Mutating an antibody Fv against Escherichia coli YjfN

The target is the uncharacterized protein YjfN from Escherichia coli O6:H1.

Target sequence: QSAEFASADCVTGLNEIGQISVSNISGDPQDVERIVALKADEQGASWYRIITMYEDQQPDNWRVQAILYA

Starting Fv, numbered sequentially along each chain: VH: QVQLQQSGPRLVRPSQTLSLTCAISGDSISGEYSISSWIRQSPSRGLEWLGRTFYIEPWRNDYAVSVKSRITVNPDTSRNQFTLQLNSVTPEDTALYYCARDAQENGYINGGLEYWGQGTLVTVSS VL: QSALTQPASVSGSPGQSITISCTGTSSDVRYYSYVSWYQQHPDKAPKVLLYEYSVRPSGVSSRFSGSKSGNTASLTISGLQAEDQADYHCSSLVNYKYLVFGGGTKLTVL

The two are predicted to dock like this:
């Protein structure tokens, strides 16, 4: 039931329902995507598509933006 | 129309620094989420990404592990260009060097390189 | 180190479809990454055909399509034309940070 990662092609024709921005995520990319999926679930999304993801200020401290789809 | 024009020397001696410049026209280097990269190509190793610079408050860099100790990529906003400096070169650094920029549409972090310079063949030899 | 595996060469006749594979690990292709495809004619810079596995930038023909299944991304070229004869490269933005290229595939149009 968790929201899943999608590429742009997988979301063609789906309704975009929002965008999220999350900062100060400690860990590796797996930890970042787990947090994004949880945030997407909270908003009732079935899919998320990552727009930006980069280490901010120091290694292993991530900032991410994602588009959510129903 | 975005265009990338490369310049720099074609022959570099071992142990010296390889320096190349990529001038951008038709777009700003300092546009938020604009990512500028250096790539090289050789018969033995194919295409090899070296590093990137981009502005997502502040300027940031990522470098390939294989060259991280020797590479610097710098933006120059006043000239709308970016440079590659690769220190302590050896003959194994002989390659065709390209600058490139990420695809702008949907392209903040997709790694797609839409715009490429013309390439500069750099030979490292005595 | 992380390497994307492509067939060294493929061939096809005009009008046919061909598929070029790009195989990596679960962290190179399947998860935490984005795959792009490039066409490179002799003595020219690569030209991006697809990013995010299957998205075509403006100006790229719909004859080029892409997909992902497991740890393999695929480029399909339909309706082969003589001008499609070129080298094709895949790349992956591994961990959203490091760009890695495959070894390249030479396409011959017979």
């Amino acid at each position: 039931q968790s929201a899943e990662f999608a590429s742009a092609d997988c979301v063609t024709g789906l309704n975009e329902i929002g965008q999220i921005s999350v900062s100060n995520i400690s860990g590796d990319p797996q930890d970042v995507e787990r947090i994004v999926a949880l945030k997407a679930d909270e908003q009732g999304a079935s899919w998320y598509r990552i727009i930006t993801m980069y280490e901010d200020q120091q290694p292993d401290n991530w900032r991410v933006q994602a588009i959510l789809y129903a | 129309q975005v265009q990338l024009q490369q310049s720099g020397p074609r022959l570099v001696r071992p142990s010296q620094t390889l320096s190349l410049t990529c001038a951008i026209s038709g777009d700003s280097i300092s546009g938020e989420y604009s990512i500028s990269s250096w790539i090289r190509q050789s018969p033995s190793r194919g295409l090899e990404w070296l590093g990137r610079t981009f502005y997502i408050e502040p300027w940031r860099n990522d470098y390939a592990v294989s060259v991280k100790s020797r590479i610097t990529v710098n933006p120059d906003t006043s000239r709308n260009q970016f440079t590659l400096q690769l220190n302590s070169v050896t003959p194994e650094d002989t390659a065709l060097y390209y600058c490139a920029r990420d695809a702008q549409e949907n392209g903040y972090i997709n790694g797609g390189l839409e715009y490429w310079g013309q390439g500069t063949l750099v030979t490292v030899s005595s | 180190q992380s390497a994307l595996t492509q067939p060294a060469s493929v061939s096809g006749s005009p009008g046919q479809s061909i598929t070029i594979s790009c195989t990596g690990t679960s962290s190179d292709v399947r998860y935490y990454s984005y795959v792009s495809w490039y066409q490179q004619h002799p003595d020219k810079a690569p030209k991006v055909l697809l990013y995010e596995y299957s998205v075509r930038p403006s100006g790229v023909s719909s004859r080029f399509s892409g997909s992902k299944s497991g740890n393999t991304a695929s480029l399909t070229i339909s309706g082969l034309q003589a001008e499609d004869q070129a080298d094709y490269h895949c790349s992956s933005l591994v961990n959203y940070k490091y760009l890695v290229f495959g070894g390249g595939t030479k396409l011959t149009v017979l």

Every structure and outcome here is a computed prediction, and none is a laboratory measurement.

Heavy-chain I56V leaves predicted binding to the target about unchanged. In the starting design, Ile56 of CDR-H2 rests against target Tyr54. The valine candidate cannot be placed reliably on the target, so what the shorter side chain does there is uncertain. The starting design remains the parent.

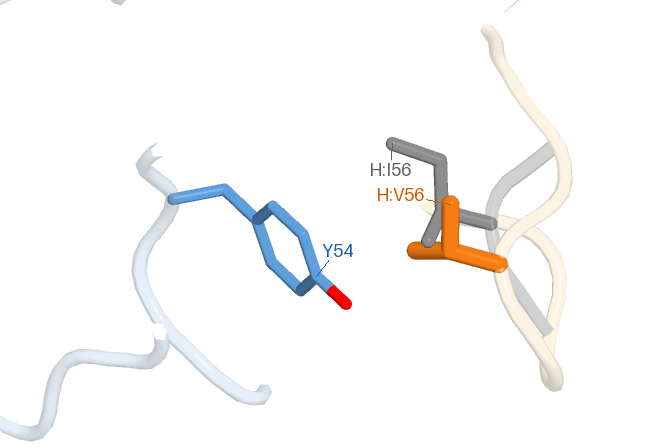
Heavy-chain I56V beside target Tyr54, with the old side chain in gray, the new one in orange and the target in blue. These views use one predicted model apiece and draw its polar contacts as dashes; only those that persist from model to model count as bonds in the text.

The light-chain S54Y variant roughly keeps its predicted affinity. This CDR-L2 serine touches and hydrogen-bonds to target Asp9, whereas the longer tyrosine bonds to target Ser7. The pose shifts, adding packing on target Ile51 and Thr52 but breaking the salt bridge from heavy-chain Arg60 to target Asp56. Gains and losses may cancel, and the parent stays.

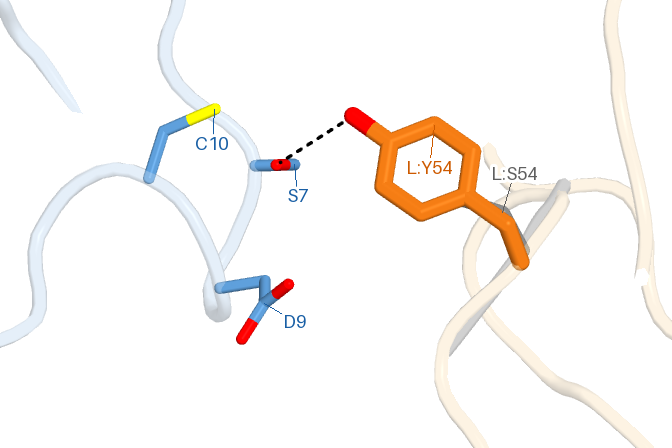
Light-chain S54Y near target Ser7, Asp9 and Cys10, with the old binder laid onto the new pose.

Under light-chain S33R, predicted affinity moves sharply upward. Serine at this CDR-L1 position only grazes target Phe5. Arginine lies against that ring and forms a salt bridge with target Glu33, while heavy-chain Ile109 gains a backbone hydrogen bond to target Ile50. Fuller contact with the ring plausibly contributes, and the charge pairing may add to it. This candidate becomes the parent.

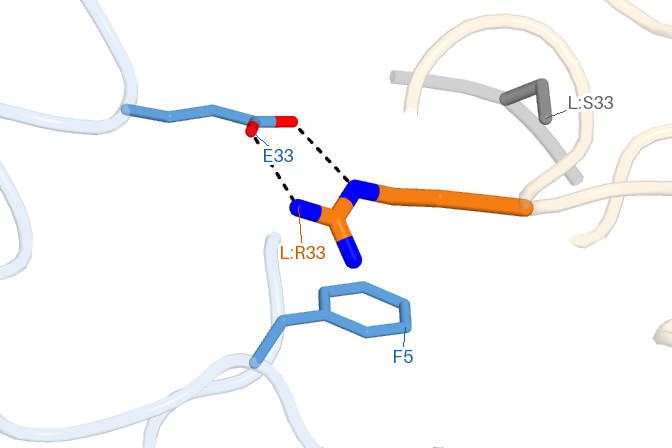
Light-chain S33R with target Phe5 and Glu33.

Heavy-chain F54I and I56V with light-chain R33V and K97F leave modelled binding about where it was. Heavy-chain Ile54 loses the phenylalanine's packing on target Tyr54, though Val56 in the same loop still reaches it. Light-chain Phe97 gives up the lysine's contact with target Trp62 and salt bridge to target Glu55. Light-chain Val33 loses its salt bridge too but still covers target Phe5, which suggests that the nonpolar contact may matter more than the charge. None is carried forward.

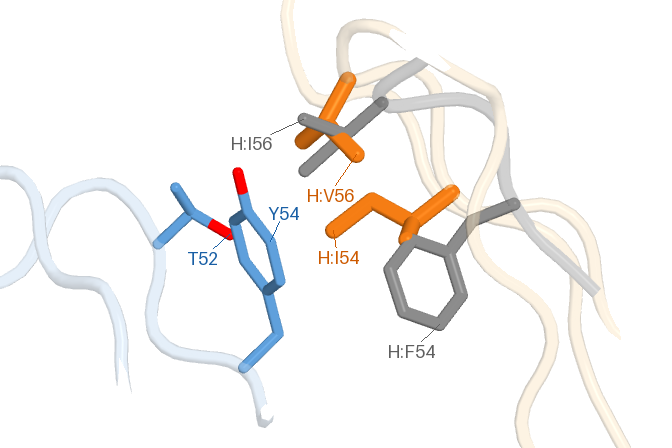
Heavy-chain I56V and F54I with target Thr52 and Tyr54.

The candidate combining heavy-chain Y33D, Q104L and Y108V with light-chain R33S loses a great deal of predicted affinity. In the parent, heavy-chain Tyr33 lies on target Ile51 and Thr52, heavy-chain Tyr108 meets target Arg49, Ile67 and Tyr69, and heavy-chain Gln104 has no lasting contact. No dependable pose emerges for the candidate. Undoing the helpful light-chain arginine is a likely cost, but the mutations cannot be separated, and all are dropped.

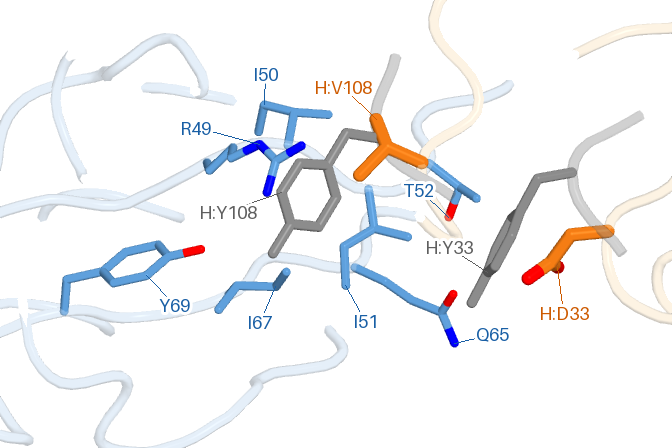
Heavy-chain Y108V and Y33D with target Arg49, Ile51, Thr52, Ile67 and Tyr69.

Under heavy-chain Y108V and light-chain R30N, computed affinity hardly moves. The CDR-H3 valine stays against target Arg49 but lacks the tyrosine's packing on target Ile67 and hydrogen bond to target Tyr69. Light-chain Asn30 nearly loses touch with target Gln30, which light-chain Tyr31 now contacts. The large ring at heavy-chain 108 appears dispensable, and the parent is retained.

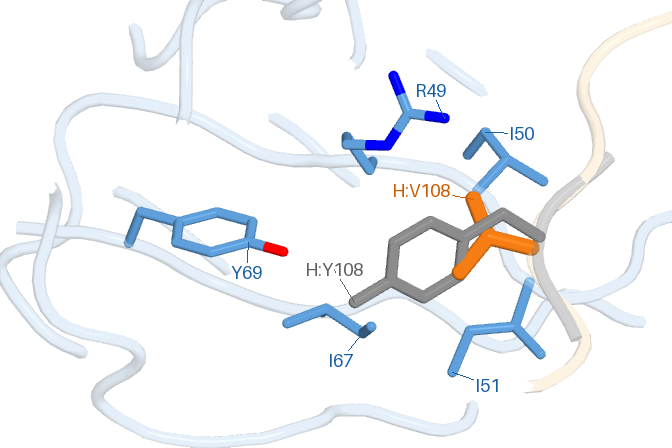
Heavy-chain Y108V with target Arg49, Ile67 and Tyr69.

Light-chain Y96M weakens predicted binding to the target. The CDR-L3 tyrosine nestles against target Pro29, Glu33, Ile50 and Met53 and hydrogen-bonds to that glutamate. Methionine keeps only the contact with target Met53. The site seems to suit a broad ring with a polar tip, which can span the target's helix and strand as a thin, flexible chain cannot. The tyrosine stays.

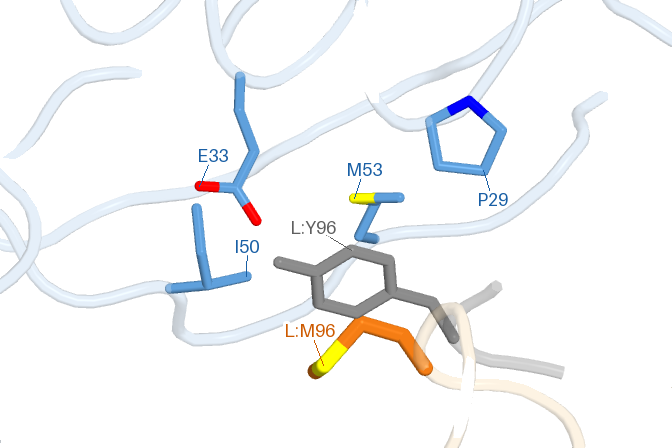
Light-chain Y96M among target Pro29, Glu33, Ile50 and Met53.

The variant with heavy-chain R60Q and light-chain V55I keeps about the same modelled affinity. Glutamine preserves the arginine's packing on target Tyr54 but, being neutral, loses the salt bridge to target Asp56. In CDR-L2, isoleucine settles against target Ala8, which valine only brushes. Either the exchanges balance or neither matters much, and the parent is unchanged.

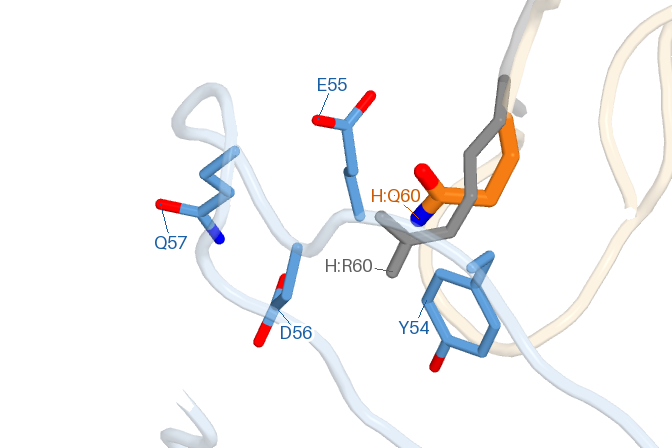
Heavy-chain R60Q with target Tyr54, Glu55 and Asp56.

Under heavy-chain I56V and Y108A, predicted affinity moves upward. Val56 keeps target Tyr54 and releases target Thr52, while Ala108 keeps target Arg49 and releases target Ile67 and Tyr69. These losses do not explain the gain. I56V alone was neutral, which hints at the alanine, but that comparison involved an earlier parent and an uncertain pose. Both mutations enter the new parent.

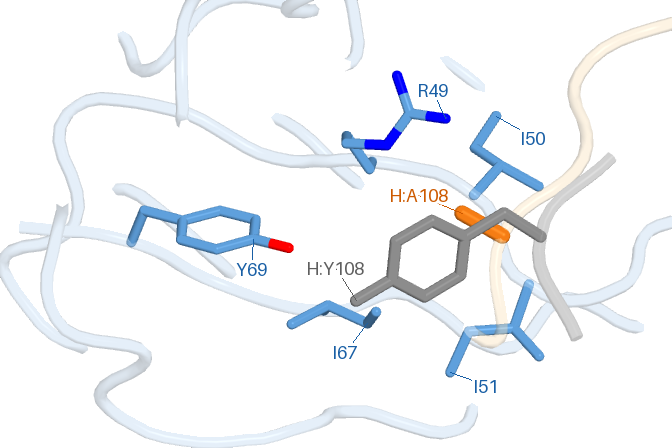
Heavy-chain Y108A with target Arg49, Ile67 and Tyr69.

Light-chain D28N and V55N leave computed binding essentially unchanged. Asn28 in CDR-L1 loses the aspartate's hydrogen bond to target Gln30, and Asn55, like the valine before it, only skims the target around Ala8 and Asp9. The lost bond appears to carry little weight. Neither mutation is kept.

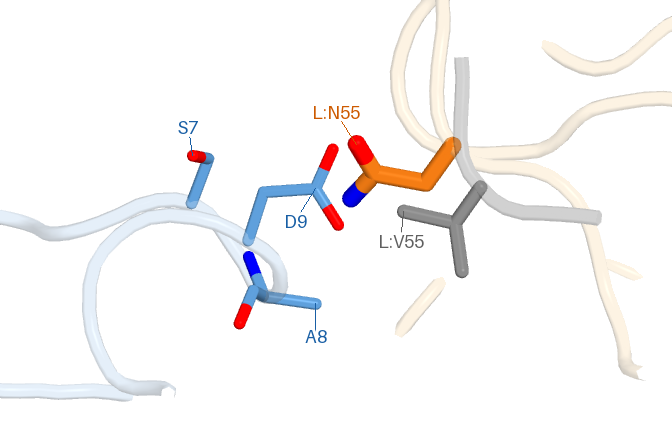
Light-chain V55N with target Ser7, Ala8 and Asp9.

The heavy-chain E105D variant holds its predicted affinity near the parent's. The CDR-H3 glutamate has no persistent contact, and aspartate comes only marginally within reach of target Ala8 and Arg49. Keeping the same charge at the edge of the interface plausibly changes little, and the parent stands.

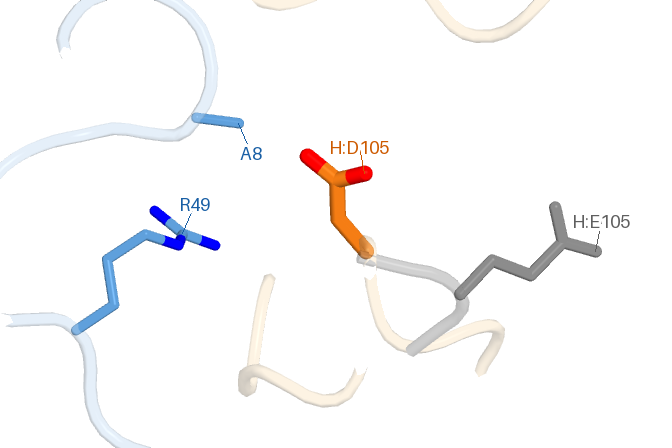
Heavy-chain E105D near target Ala8 and Arg49, with the old binder laid onto the new pose.

Under heavy-chain Y33N, modelled affinity stays about level. The CDR-H1 tyrosine leans on target Ile51, whereas the smaller asparagine scarcely reaches it. Contacts appear elsewhere, including a salt bridge from light-chain Arg30 to target Asp28, and these may make up for the missing ring. The mutation is not adopted.

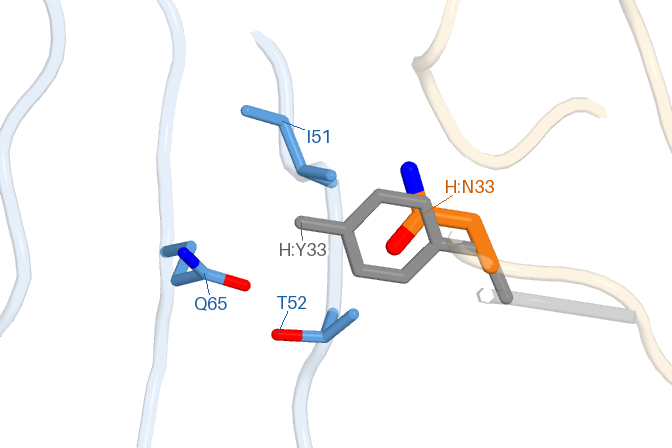
Heavy-chain Y33N with target Ile51, Thr52 and Gln65.

Heavy-chain P58G, G107T and A108D with light-chain R33H greatly weaken predicted binding. Heavy-chain positions 58 and 107 have little or no contact before or after. Heavy-chain Asp108 gains a salt bridge to target Arg49, but the adjacent Ile109 loses its backbone hydrogen bonds to target Arg49 and Ile50 and pairs with target Ile51 instead. Light-chain His33 still covers target Phe5, with a hydrogen bond replacing the salt bridge to target Glu33. The altered backbone pairing or the lost charge could outweigh the new bridge, though neither is isolated. The parent stays.

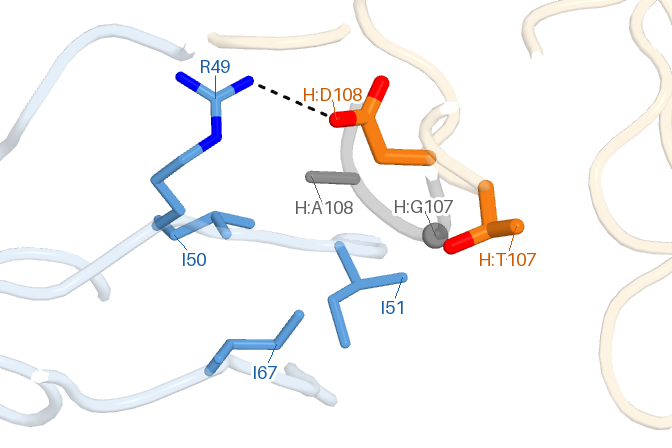
Heavy-chain A108D and G107T with target Arg49, Ile50, Ile51 and Ile67.

The candidate carrying heavy-chain P58G, E105D and N110T with light-chain V55T gains predicted affinity. Light-chain Thr55, similar in shape to valine but bearing a hydroxyl, turns a glancing contact into a hydrogen bond with target Asp9. Among the previously unengaged heavy-chain positions, Asp105 now rests on target Ala8, Thr110 just reaches target Arg49, and Gly58 remains clear. Heavy-chain Glu57 also gains a salt bridge to target Arg63, perhaps because the neighbouring glycine loosens CDR-H2. The credit belongs to the set, which passes into the new parent.

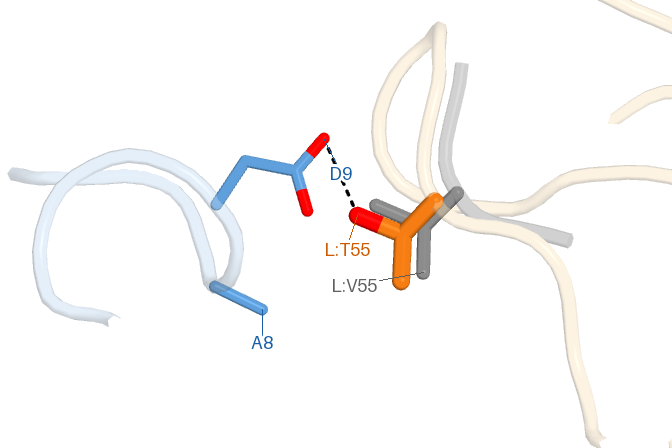
Light-chain V55T with target Ala8 and Asp9.

Under heavy-chain N106F, computed affinity moves downward. Both side chains merely brush target Ile67, so direct contact does not explain the drop. Elsewhere, heavy-chain Tyr33 loses its hold on target Gln65, and heavy-chain Arg60 comes near the similarly charged target Arg63. The bulky ring may disturb the fit indirectly, and it is set aside.

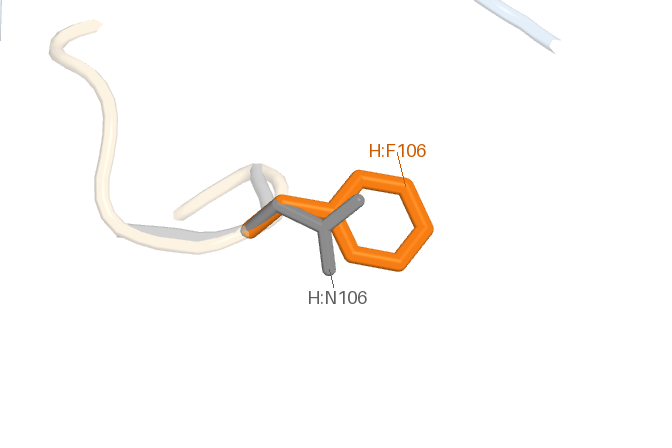
Heavy-chain N106F, with no target residue near enough to be drawn.

Heavy-chain S36W and light-chain P57L leave predicted binding much the same. Neither position, in CDR-H1 and CDR-L2 respectively, engages the target steadily before or after. The added hydrophobic bulk apparently finds no partner across the interface, and the parent is kept.

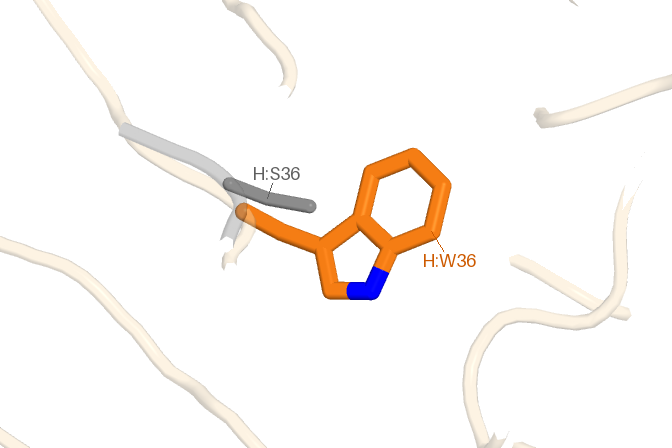
Heavy-chain S36W, with no target residue within drawing range.

The variant with heavy-chain S34A and N106D roughly keeps its modelled affinity. Position 34 stays out of contact, and Asp106 grazes target Ile67 as asparagine does. Heavy-chain Tyr33 again lets go of target Gln65, so that loss alone probably does not account for the N106F result. Neither mutation is carried forward.

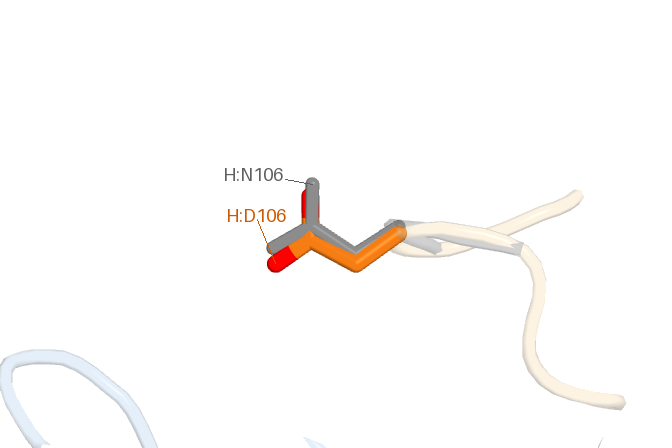
Heavy-chain N106D, with no target residue close enough to show.

Under heavy-chain R60Y and light-chain N95I, predicted affinity barely moves. Tyrosine retains the arginine's packing on target Tyr54 and replaces the salt bridge to target Asp56 with packing and a hydrogen bond. In CDR-L3, isoleucine sits more loosely on target Pro29 than asparagine does. As with glutamine, heavy-chain 60 seems to manage without a positive charge. The parent remains.

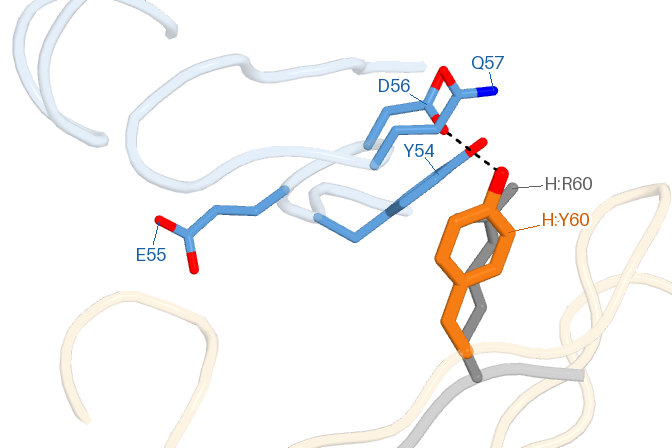
Heavy-chain R60Y with target Tyr54, Glu55 and Asp56.

The best design overall is that parent, carrying heavy-chain I56V, P58G, E105D, Y108A and N110T with light-chain S33R and V55T. It is predicted to bind far better than the starting design, and its interface is modelled with confidence.

Final Fv: VH: QVQLQQSGPRLVRPSQTLSLTCAISGDSISGEYSISSWIRQSPSRGLEWLGRTFYVEGWRNDYAVSVKSRITVNPDTSRNQFTLQLNSVTPEDTALYYCARDAQDNGAITGGLEYWGQGTLVTVSS VL: QSALTQPASVSGSPGQSITISCTGTSSDVRYYRYVSWYQQHPDKAPKVLLYEYSTRPSGVSSRFSGSKSGNTASLTISGLQAEDQADYHCSSLVNYKYLVFGGGTKLTVL

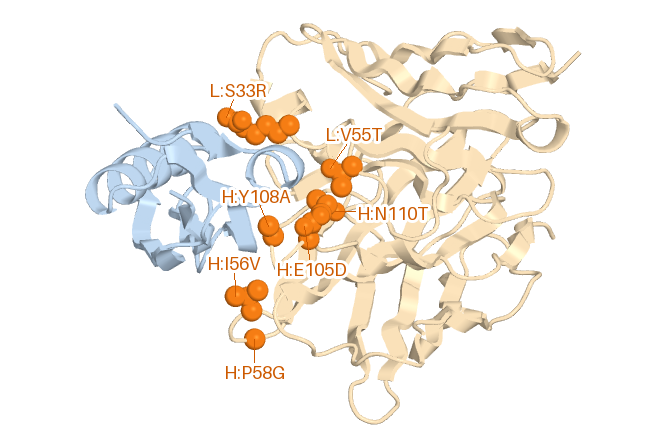
The final complex, with the target in pale blue, the binder in pale orange and the side chains that differ from the start as orange spheres.

The predictions most clearly favor two light-chain side chains. At position 96 they favor tyrosine, whose ring spans target Pro29, Ile50 and Met53 while it hydrogen-bonds to target Glu33. At position 33 they favor arginine, which covers target Phe5 and pairs with the same glutamate, although valine is tolerated in one combination.

In heavy-chain CDR-H3, they favor Ile109 with its backbone bonded to target Arg49 and Ile50, next to a small neutral residue at 108. Small polar residues at light-chain 54 and 55 suit target Asp9. The support for heavy-chain Ala108 and light-chain Thr55 comes only from combined mutations. Heavy-chain 54, 56 and 60 gather around target Tyr54 and accept some variety, while light-chain Glu52 forms a salt bridge to target Arg49 whose importance is untested.

The predictions argue against replacing the ring at light-chain 96 with methionine, returning light-chain 33 to serine, or placing phenylalanine at heavy-chain 106. They also counsel caution with combinations that change the CDR-H3 backbone pairing, even when a new salt bridge comes with them.